# An antibody Fv against a bacterial Hsp90 ATPase activator homologue

The target was a bacterial Activator of Hsp90 ATPase homologue 1/2-like C-terminal domain-containing protein.

Target sequence: MNDLSVVVSRTFSAPRTKVFEAWLDPQVLALFMQPCEGGPPATVTNNPVEGGDFEIIMRADDREIPHRGVYREINRHSRLAFTWESPFSLPDSVVTLDFKDVEGGTELTLTHVKFPSEESRDGHEGGWKGILAALMPVLAESKAA

Starting Fv, numbered sequentially along each chain: VH: QVQLVQSGAEVKKPGASVKVSCKASGYTFTDFAMHWVRQAPGQGLEWIGKISPYSGFTHFNQKFEDRATLTVDRSTSTVYMELSSLRSEDTAVYYCAKQNWFYIAYWGQGTTVTVSS VL: DIQMTQSPSSLSASVGDRVTITCRTSGNINFPVAWYQQKPGKAPKLLIYNDDRLADAVPSRFSGSGSGTDYTLTISSLQPEDFATYYCQHNFRVPSTFGGGTKVEIK

Backbone model:
């Protein structure tokens, strides 16, 4: 069913500008785009403009997992949308990030739509929760500097 | 249907080795890691390690790193756990368990290993 | 290593009671946690994955929640067949670890 989706949210103790820009900076992306802790950083290349493409090679144990996409919307500091293609997702699946000011920081809501099965949807939900968790220390480290 | 069928119970003397098999079926064997977990009588679950059936790459709990060996036979979809230099405290039920994404989804029936003099 | 501290270690409750079991991680992993049920002499069985999703054929009286360092398993109306030991688990980093278990006894 193509109506399966993931919605995950997290609040970060950082301003919207910092949380947003982490998703476009290849050096920062490499630090938090990981399915689990324990591997080397991801390899990221991107052209961060609407219509630009990206590739993120995540490393999990002994495997490299390529992820590719095209930026659909870059509404600076409020909304980012891009396609998400991997061995585990439909080629035209779409991730949307919404950034909202809240007391004490930024609420990020990630929505990912179009999955071939409940198993794929549930796996991506776990993966996105892990990625958002990995972003927390990356933002704290930059804030401290 | 995912099934994990383990080899039968073993009785061993201290200092011996044991090799437990786990035959997998009902899924693409190389897609997900296989974990090994043990449970001593009356105790909780203790993680031993995991192996990628894709490459044979392994991770271990440091406690077992010197004594445990995990291997795969892709042609039979079977994972093996060997524990050497057995002690009485190694008496436990040993489980293989299939990872699905980020959690252990399916467990074998368990293999009782008894170490006694 | 990330330690998972599970509480209580045991409890007794009556059929129909609401039961809550907690699992606290030694560091803020904020990563999906799983819960398992184990009956005596049986292999563990997955109950909850991704913090709050029910595994197949698990009754809706089971639920999970939590984030950061604090995770919970709730049984909304305890049934006689729920007598078992419950474990939480993370698989965020090596080594994967389990909570110490919570033994639920029916009064």
């Amino acid at each position: 069913m193509n109506d399966l989706s993931v919605v995950v949210s997290r609040t970060f103790s950082a301003p919207r500008t910092k949380v947003f820009e982490a998703w476009l900076d290849p050096q920062v992306l490499a630090l938090f785009m990981q399915p689990c802790e324990g591997g080397p950083p991801a390899t990221v290349t991107n052209n961060p403009v609407e219509g630009g493409d990206f590739e993120i090679i995540m490393r999990a144990d002994d495997r490299e997992i390529p992820h590719r996409g095209v930026y659909r919307e870059i509404n600076r500091h409020s909304r980012l949308a891009f396609t998400w293609e991997s061995p585990f997702s439909l080629p035209d699946s779409v991730v949307t990030l919404d950034f909202k000011d809240v007391e004490g920081g930024t609420e990020l809501t990630l929505t990912h739509v179009k999955f071939p099965s409940e198993e794929s949807r549930d796996g991506h939900e776990g993966g996105w929760k892990g990625i958002l968790a990995a972003l927390m220390p990356v933002l704290a480290e930059s804030k401290a500097a | 249907q995912v099934q994990l069928v383990q080899s039968g119970a073993e009785v061993k003397k201290p200092g011996a080795s044991v090799k437990v098999s786990c035959k997998a079926s009902g899924y693409t064997f190389t897609d997900f890691a296989m974990h090994w977990v043990r449970q001593a009588p009356g105790q909780g679950l203790e993680w031993i390690g995991k192996i990628s059936p894709y490459s044979g790459f392994t991770h271990f709990n440091q406690k077992f790193e010197d004594r445990a060996t995990l291997t795969v036979d892709r042609s039979t979809s079977t994972v093996y756990m060997e524990l050497s230099s057995l002690r009485s405290e190694d008496t436990a039920v040993y489980y293989c368990a299939k990872q699905n994404w980020f959690y252990i989804a399916y467990w074998g029936q368990g293999t009782t290993v008894t170490v006694s003099s | 290593d990330i330690q998972m501290t599970q509480s209580p270690s045991s409890l007794s409750a009556s059929v129909g009671d609401r039961v809550t079991i907690t699992c606290r991680t030694s560091g803020n992993i904020n990563f999906p946690v799983a819960w398992y049920q184990q009956k005596p002499g049986k292999a563990p069985k997955l109950l909850i994955y991704n913090d709050d999703r029910l595994a197949d054929a698990v009754p809706s009286r089971f639920s999970g929640s939590g984030s950061g360092t604090d995770y919970t398993l709730t049984i909304s109306s305890l049934q006689p067949e729920d007598f078992a030991t419950y474990y939480c688990q993370h698989n965020f980093r090596v080594p994967s670890t389990f909570g110490g278990g919570t033994k639920v006894e029916i009064k």

All structures and effects on binding described here are a model's predictions, presumably reasonable but not measured.

## Binder loops across the target surface

The heavy S55R/W101Y, light P32L variant's affinity was estimated to be lower than that of the starting design, the current lead. In CDR-H3, heavy Trp101 had lain against target Phe88 and Gly123; the smaller tyrosine kept these partners and added Glu119 and Ser120. Heavy Arg55, like the serine before it, hydrogen-bonded to target Asp62 in a surface loop. In CDR-L1, light Pro32 had rested on helix residues Gly126 and Lys129 of the target, whereas leucine only grazed the surface. Poorer packing there may have outweighed gains elsewhere, including a salt bridge from heavy Asp31 to target Arg63, but no mutation could be blamed individually.

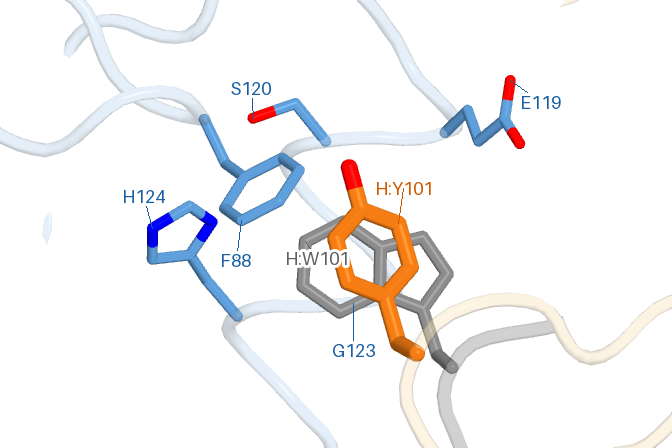
Heavy W101Y near target Phe88, Glu119, Ser120 and Gly123, with the old side chain gray, the new one orange and target residues blue. These views use one predicted model apiece and draw its polar contacts as dashes; only those that persist from model to model count as bonds in the text.

## The light chain and the target helix

Introducing light N50V sharply decreased the predicted affinity relative to the current lead. In CDR-L2, light Asn50 had hydrogen-bonded to the backbone of target Asp122, to Glu125 and, through its own backbone, to Lys129. Valine has no polar side-chain atoms to offer this stretch of helix, and the variant could not be placed reliably on the target.

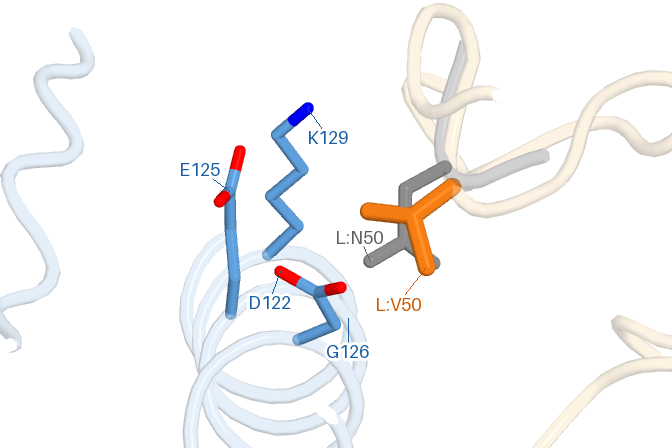
Light N50V beside target Asp122, Glu125, Gly126 and Lys129.

The same position was changed by light N50H, and a severe impairment of predicted binding followed. No dependable binding mode emerged. Histidine can donate and accept hydrogen bonds, but its bulkier ring presumably could not reproduce the geometry of the asparagine amide.

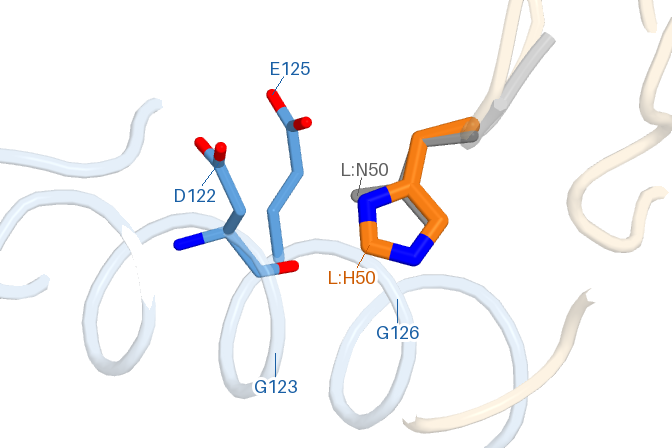
Light N50H beside target Asp122, Gly123, Glu125 and Gly126.

According to the prediction, light N30Y/F31L/D51S made the binder much worse at holding the target than the current lead. Light Asn30 had hydrogen-bonded to Arg10 on a target strand, light Phe31 had covered target Cys36 and Gly130, and light Asp51 had formed a salt bridge with target Lys129. The mutations removed an amide, an aromatic ring and a charge at once, and with the variant's orientation unresolved, their effects could not be separated.

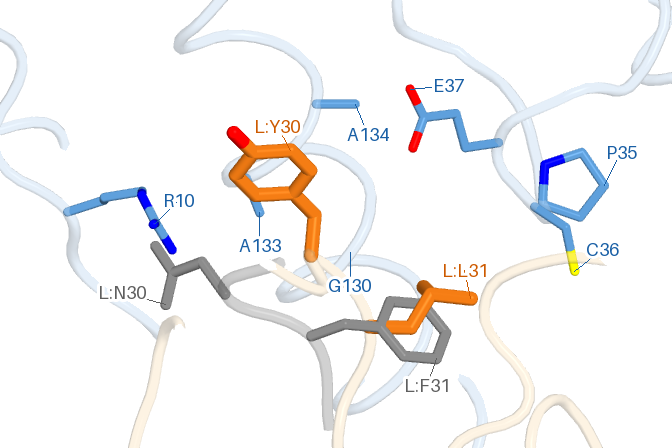
Light N30Y/F31L with target Arg10, Cys36, Gly130, Ala133 and neighbouring residues.

With light D51Y alone in place, the modelled binder appeared to underperform the current lead by a wide margin. It again lacked a well-defined position on the target. Both the small serine and the large tyrosine removed the carboxylate facing target Lys129, which suggested that the charge mattered.

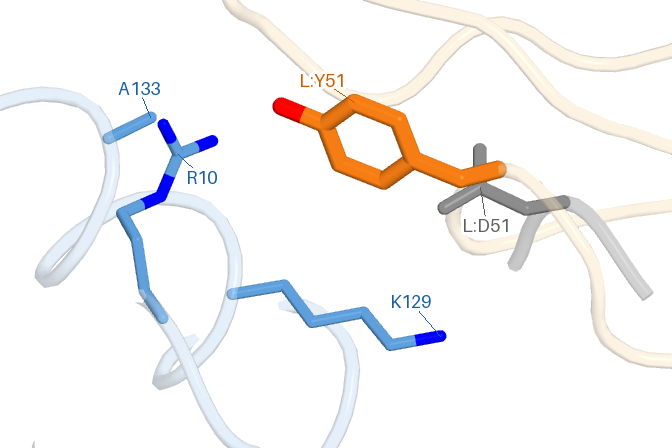
Light D51Y near target Arg10, Lys129 and Ala133.

The predicted interaction of the light N50D variant lost much strength against the current lead. No convincing complex was obtained. Aspartate has nearly the shape of asparagine, but its side chain cannot donate a hydrogen bond, and its charge was probably unwelcome beside target Asp122 and Glu125.

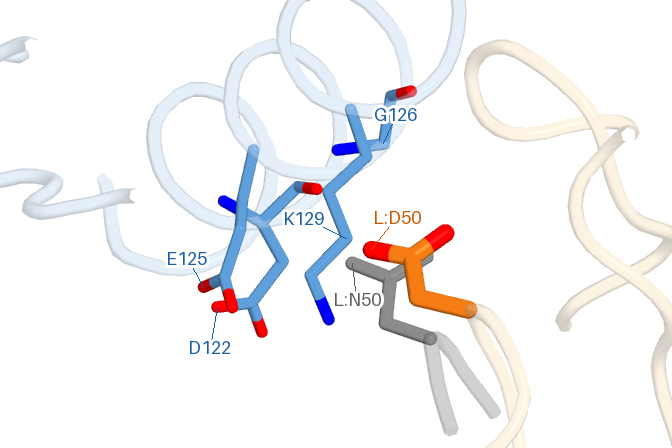
Light N50D beside target Asp122, Glu125, Gly126 and Lys129.

The affinity of the light N50G variant was estimated to be far below that of the current lead. Its placement, too, was uncertain. Glycine adds neither bulk nor charge, so the simplest reading of all the substitutions here was that the site depended on the asparagine amide itself. The starting design remained the lead.

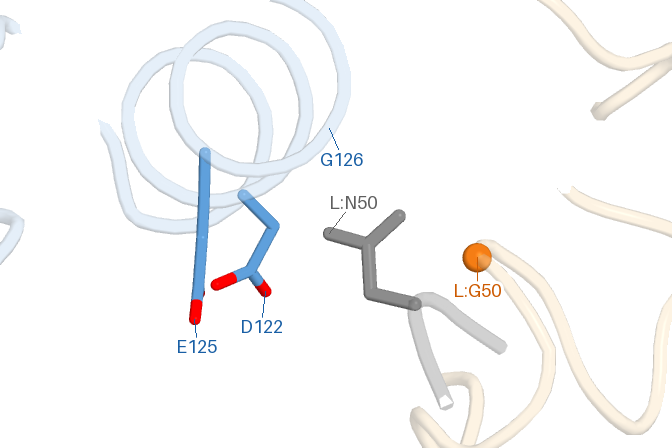
Light N50G beside target Asp122, Glu125 and Gly126.

## Arginines on the target strands

Introducing heavy Y54Q increased the predicted affinity, and this variant became the current lead. In CDR-H2, heavy Tyr54 had leaned on target Arg63, which the glutamine hardly reached. Heavy Ser52 also lost its hydrogen bond to target Asp62, and heavy Ser55 its packing there. The contacts did not explain the gain, though the aromatic ring was evidently dispensable.

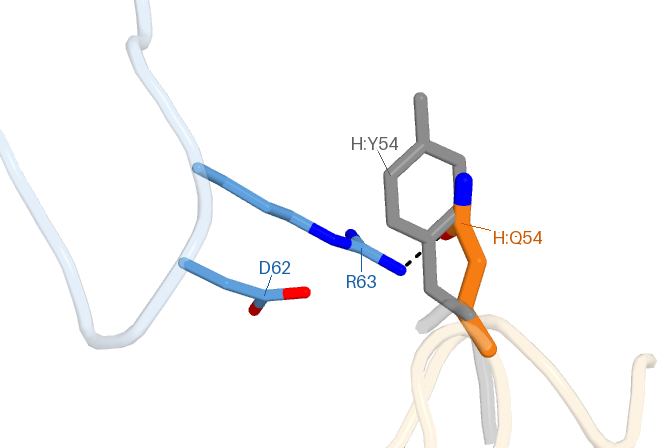
Heavy Y54Q beside target Asp62 and Arg63.

The new lead was changed by light N30D, with a large enhancement of predicted binding. Light Asn30 had hydrogen-bonded to and packed against target Arg10; aspartate preserved the packing and formed a salt bridge. Pairing opposite charges with almost no change in shape probably accounted for the gain, despite the loss of contact between light Pro32 and target Gly126. N30D was carried forward with heavy Y54Q.

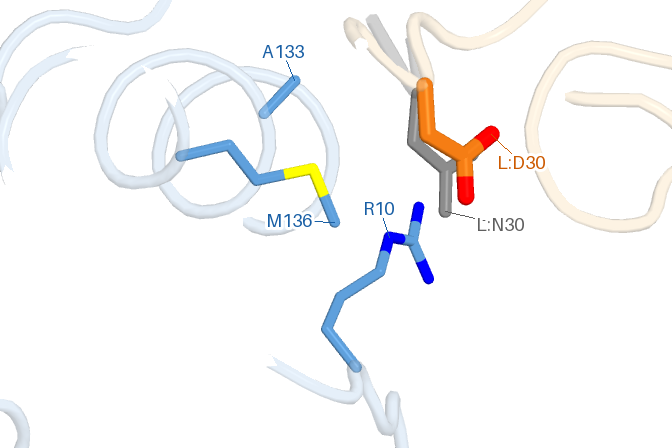
Light N30D near target Arg10, Ala133 and Met136.

## CDR-L3 and the target loop around Cys36

According to the prediction, light F92Y left the binder far less able than the current lead to hold the target. In the lead, light Phe92 packed where target loop residues Pro35 and Cys36 met helix residues Gly126 and Gly130. Tyrosine kept the backbone hydrogen bond to target Glu37, but packed only against Cys36 and Glu37, and light Phe31 lost contact with target Ala133. The added hydroxyl seemed to fit poorly in this nonpolar site, and a regained salt bridge between heavy Lys50 and target Asp61 did not compensate.

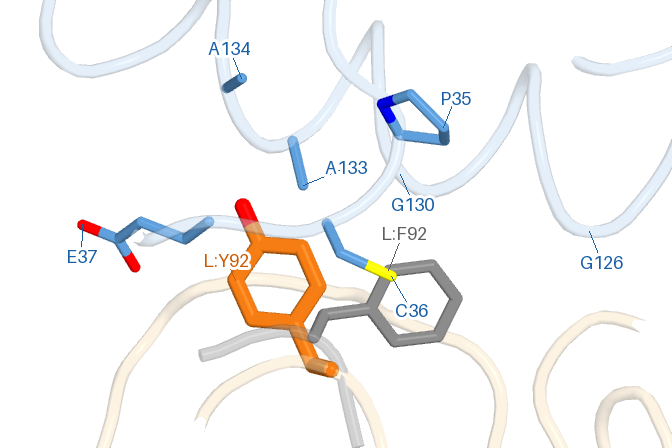
Light F92Y with target Pro35, Cys36, Glu37, Gly126, Gly130 and nearby residues.

With light V94A in place, the binder was expected to fall well short of the current lead. Light Val94 had only brushed target Glu37, and alanine made no persistent contact. So small a change in contacts did not explain so large a loss; the branched side chain may have helped to shape CDR-L3.

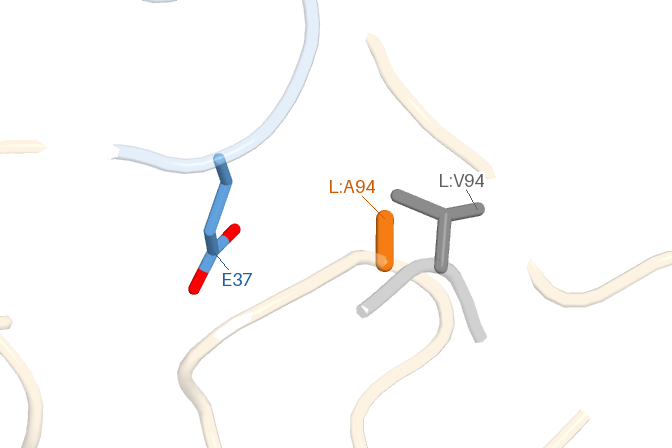
Light V94A beside target Glu37.

The modelled interaction of the light F92N variant was much weaker than that of the current lead. The variant found no reliable seat on the target. A small amide could hardly replace the ring against target Pro35, Cys36 and the helix glycines, and, like tyrosine, it brought polarity to a site that apparently favored a hydrocarbon.

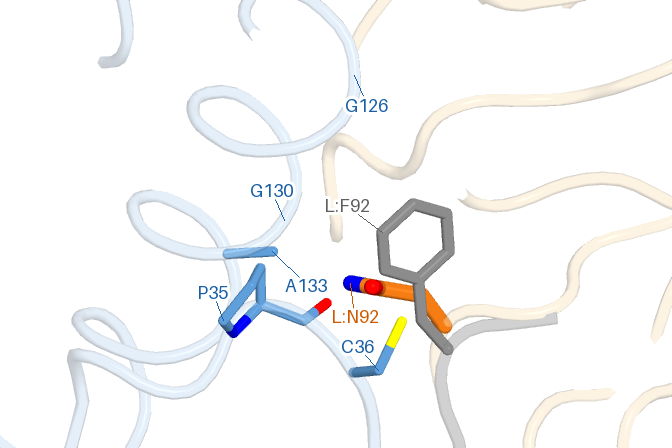
Light F92N near target Pro35, Cys36, Gly126, Gly130 and Ala133.

For heavy F57A with light F31L/N91K, the estimated affinity was far lower than that of the current lead. Heavy Phe57 had lain over target Asp61 and Asp62, light Phe31 against target Ala133, and light Asn91 at the fringe of target Cys36. The arrangement of the new complex was indeterminate. Losing the rings or placing a charge near the nonpolar site could each have contributed; F31L had now appeared in two much weaker variants, but never alone.

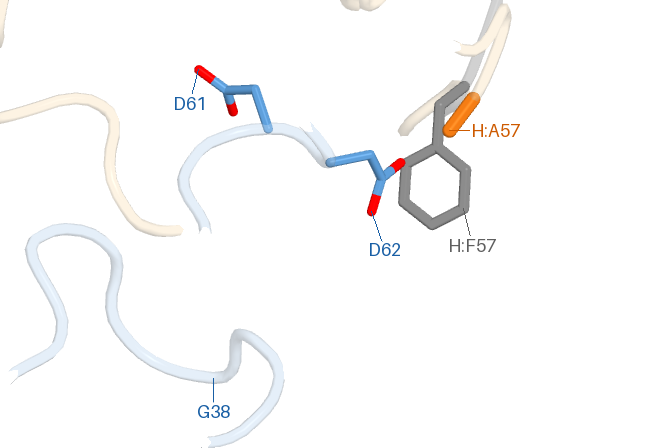
Heavy F57A near target Gly38, Asp61 and Asp62.

## The acidic patches and their surroundings

Introducing heavy S55Q/F57K with light V94I raised the predicted affinity over the current lead, and all three mutations were carried forward. Heavy Ser55 had hydrogen-bonded to target Asp62; glutamine did so through its backbone and added packing. Heavy Lys57 retained the phenylalanine's packing on target Asp61 and Asp62 and hydrogen-bonded to the backbone of target Gly38. Light Ile94, where valine had scarcely made contact, packed on target Glu37 and formed a backbone hydrogen bond to it.

Nearby, heavy Lys50 recovered its salt bridge to target Asp61, and heavy Ser52 and Gly56 hydrogen-bonded to target Asp62. A positive charge plausibly suited this acidic loop, but the gain could be assigned only to the combination.

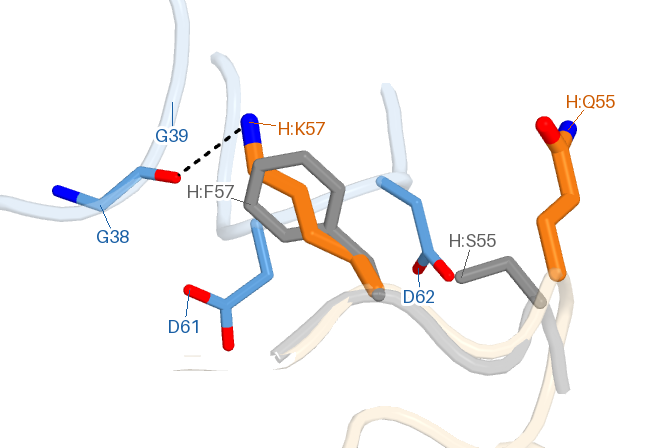
Heavy S55Q/F57K near target Gly38, Gly39, Asp61 and Asp62.

The current lead was next changed by light R53K, with essentially no net effect on predicted binding. In CDR-L2, light Arg53 had formed salt bridges with target Asp122 and Glu125 while lying close to the like charge of target Arg121. Lysine kept the Glu125 bridge and the packing on Asp122, although light Asn50 lost its bond to Glu125. Relief of the repulsion from Arg121 may have offset the lost bonds. The lead kept its arginine.

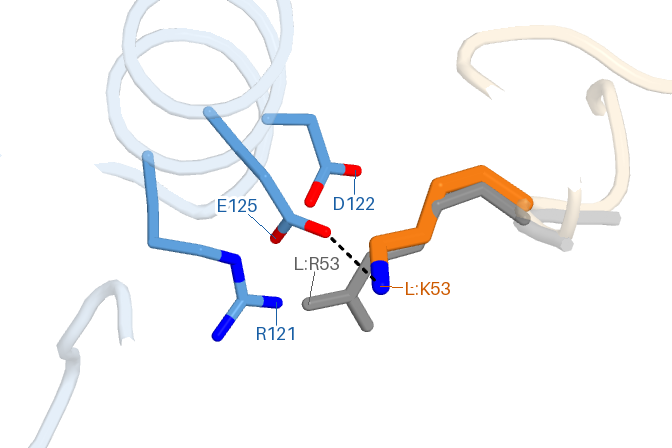
Light R53K beside target Arg121, Asp122 and Glu125.

According to the prediction, heavy Q55K made the binder no better or worse than the current lead at holding the target. Both residues packed on target Asp62 and hydrogen-bonded to it through their backbone. The added charge formed no salt bridge, which probably explained the indifference, and glutamine was retained.

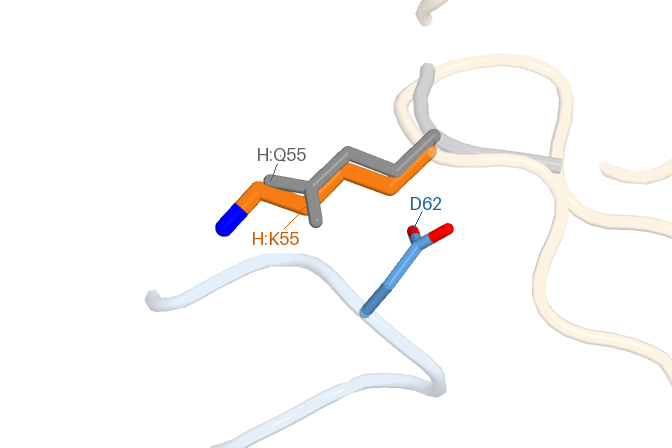
Heavy Q55K beside target Asp62.

With light D30Y/Y49S/F92L in place, the binder was predicted to underperform the current lead greatly. Light Asp30 had paired with target Arg10, the framework residue light Tyr49 had packed on and hydrogen-bonded to target Asp122, and light Phe92 had covered target Pro35, Cys36 and Gly130. The variant had no trustworthy binding mode. The loss agreed with the earlier results at light positions 30 and 92, but did not isolate any mutation.

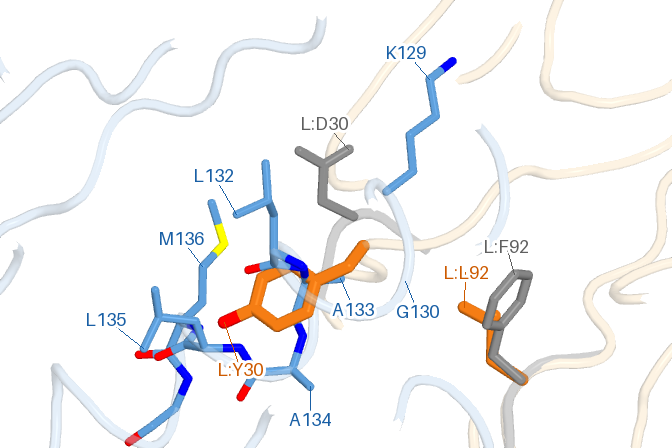
Light D30Y/F92L, with the variant laid onto the earlier design's pose, near target Lys129, Gly130, Ala133, Met136 and neighbouring residues.

## The interface as a whole

The best design carried heavy Y54Q/S55Q/F57K and light N30D/V94I. It was predicted to bind far better than the starting design, through a well-defined interface.

Final sequence: VH: QVQLVQSGAEVKKPGASVKVSCKASGYTFTDFAMHWVRQAPGQGLEWIGKISPQQGKTHFNQKFEDRATLTVDRSTSTVYMELSSLRSEDTAVYYCAKQNWFYIAYWGQGTTVTVSS VL: DIQMTQSPSSLSASVGDRVTITCRTSGNIDFPVAWYQQKPGKAPKLLIYNDDRLADAVPSRFSGSGSGTDYTLTISSLQPEDFATYYCQHNFRIPSTFGGGTKVEIK

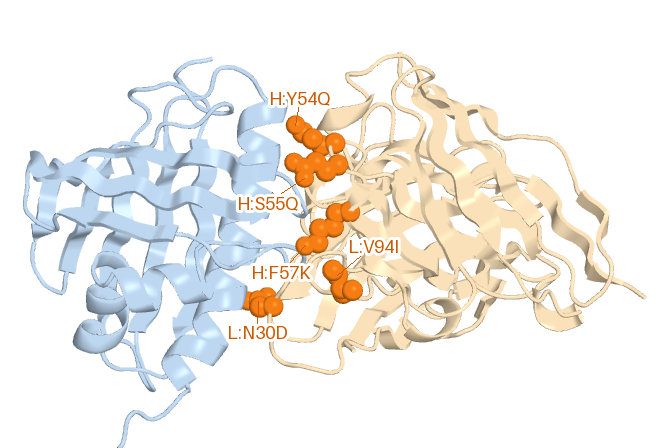
The final complex, with the target pale blue, the binder pale orange and side chains that differ from the start as orange spheres.

The predictions favored a light chain closely matched to the target: aspartate at position 30 for target Arg10, aspartate at 51 for target Lys129, and asparagine at 50 against the acidic part of the helix. Light position 53 accepted arginine or lysine. The nonpolar patch around target Pro35, Cys36 and Gly130 favored phenylalanine at light 92, and the best designs had valine or isoleucine at light 94, beside target Glu37.

On the heavy chain, the target's Asp61–Arg63 segment suited polar and basic residues: glutamine at 54, glutamine or lysine at 55 and, as part of a combination, lysine at 57, supported by Lys50, Ser52 and His59. Heavy Trp101 and Phe102 and light Phe31 supplied aromatic packing, although none was tested alone. The changes the predictions most clearly disfavored were replacing light Asn50, exchanging light Asp51 for an uncharged residue, adding polarity at light 92 and shortening light 94 to alanine.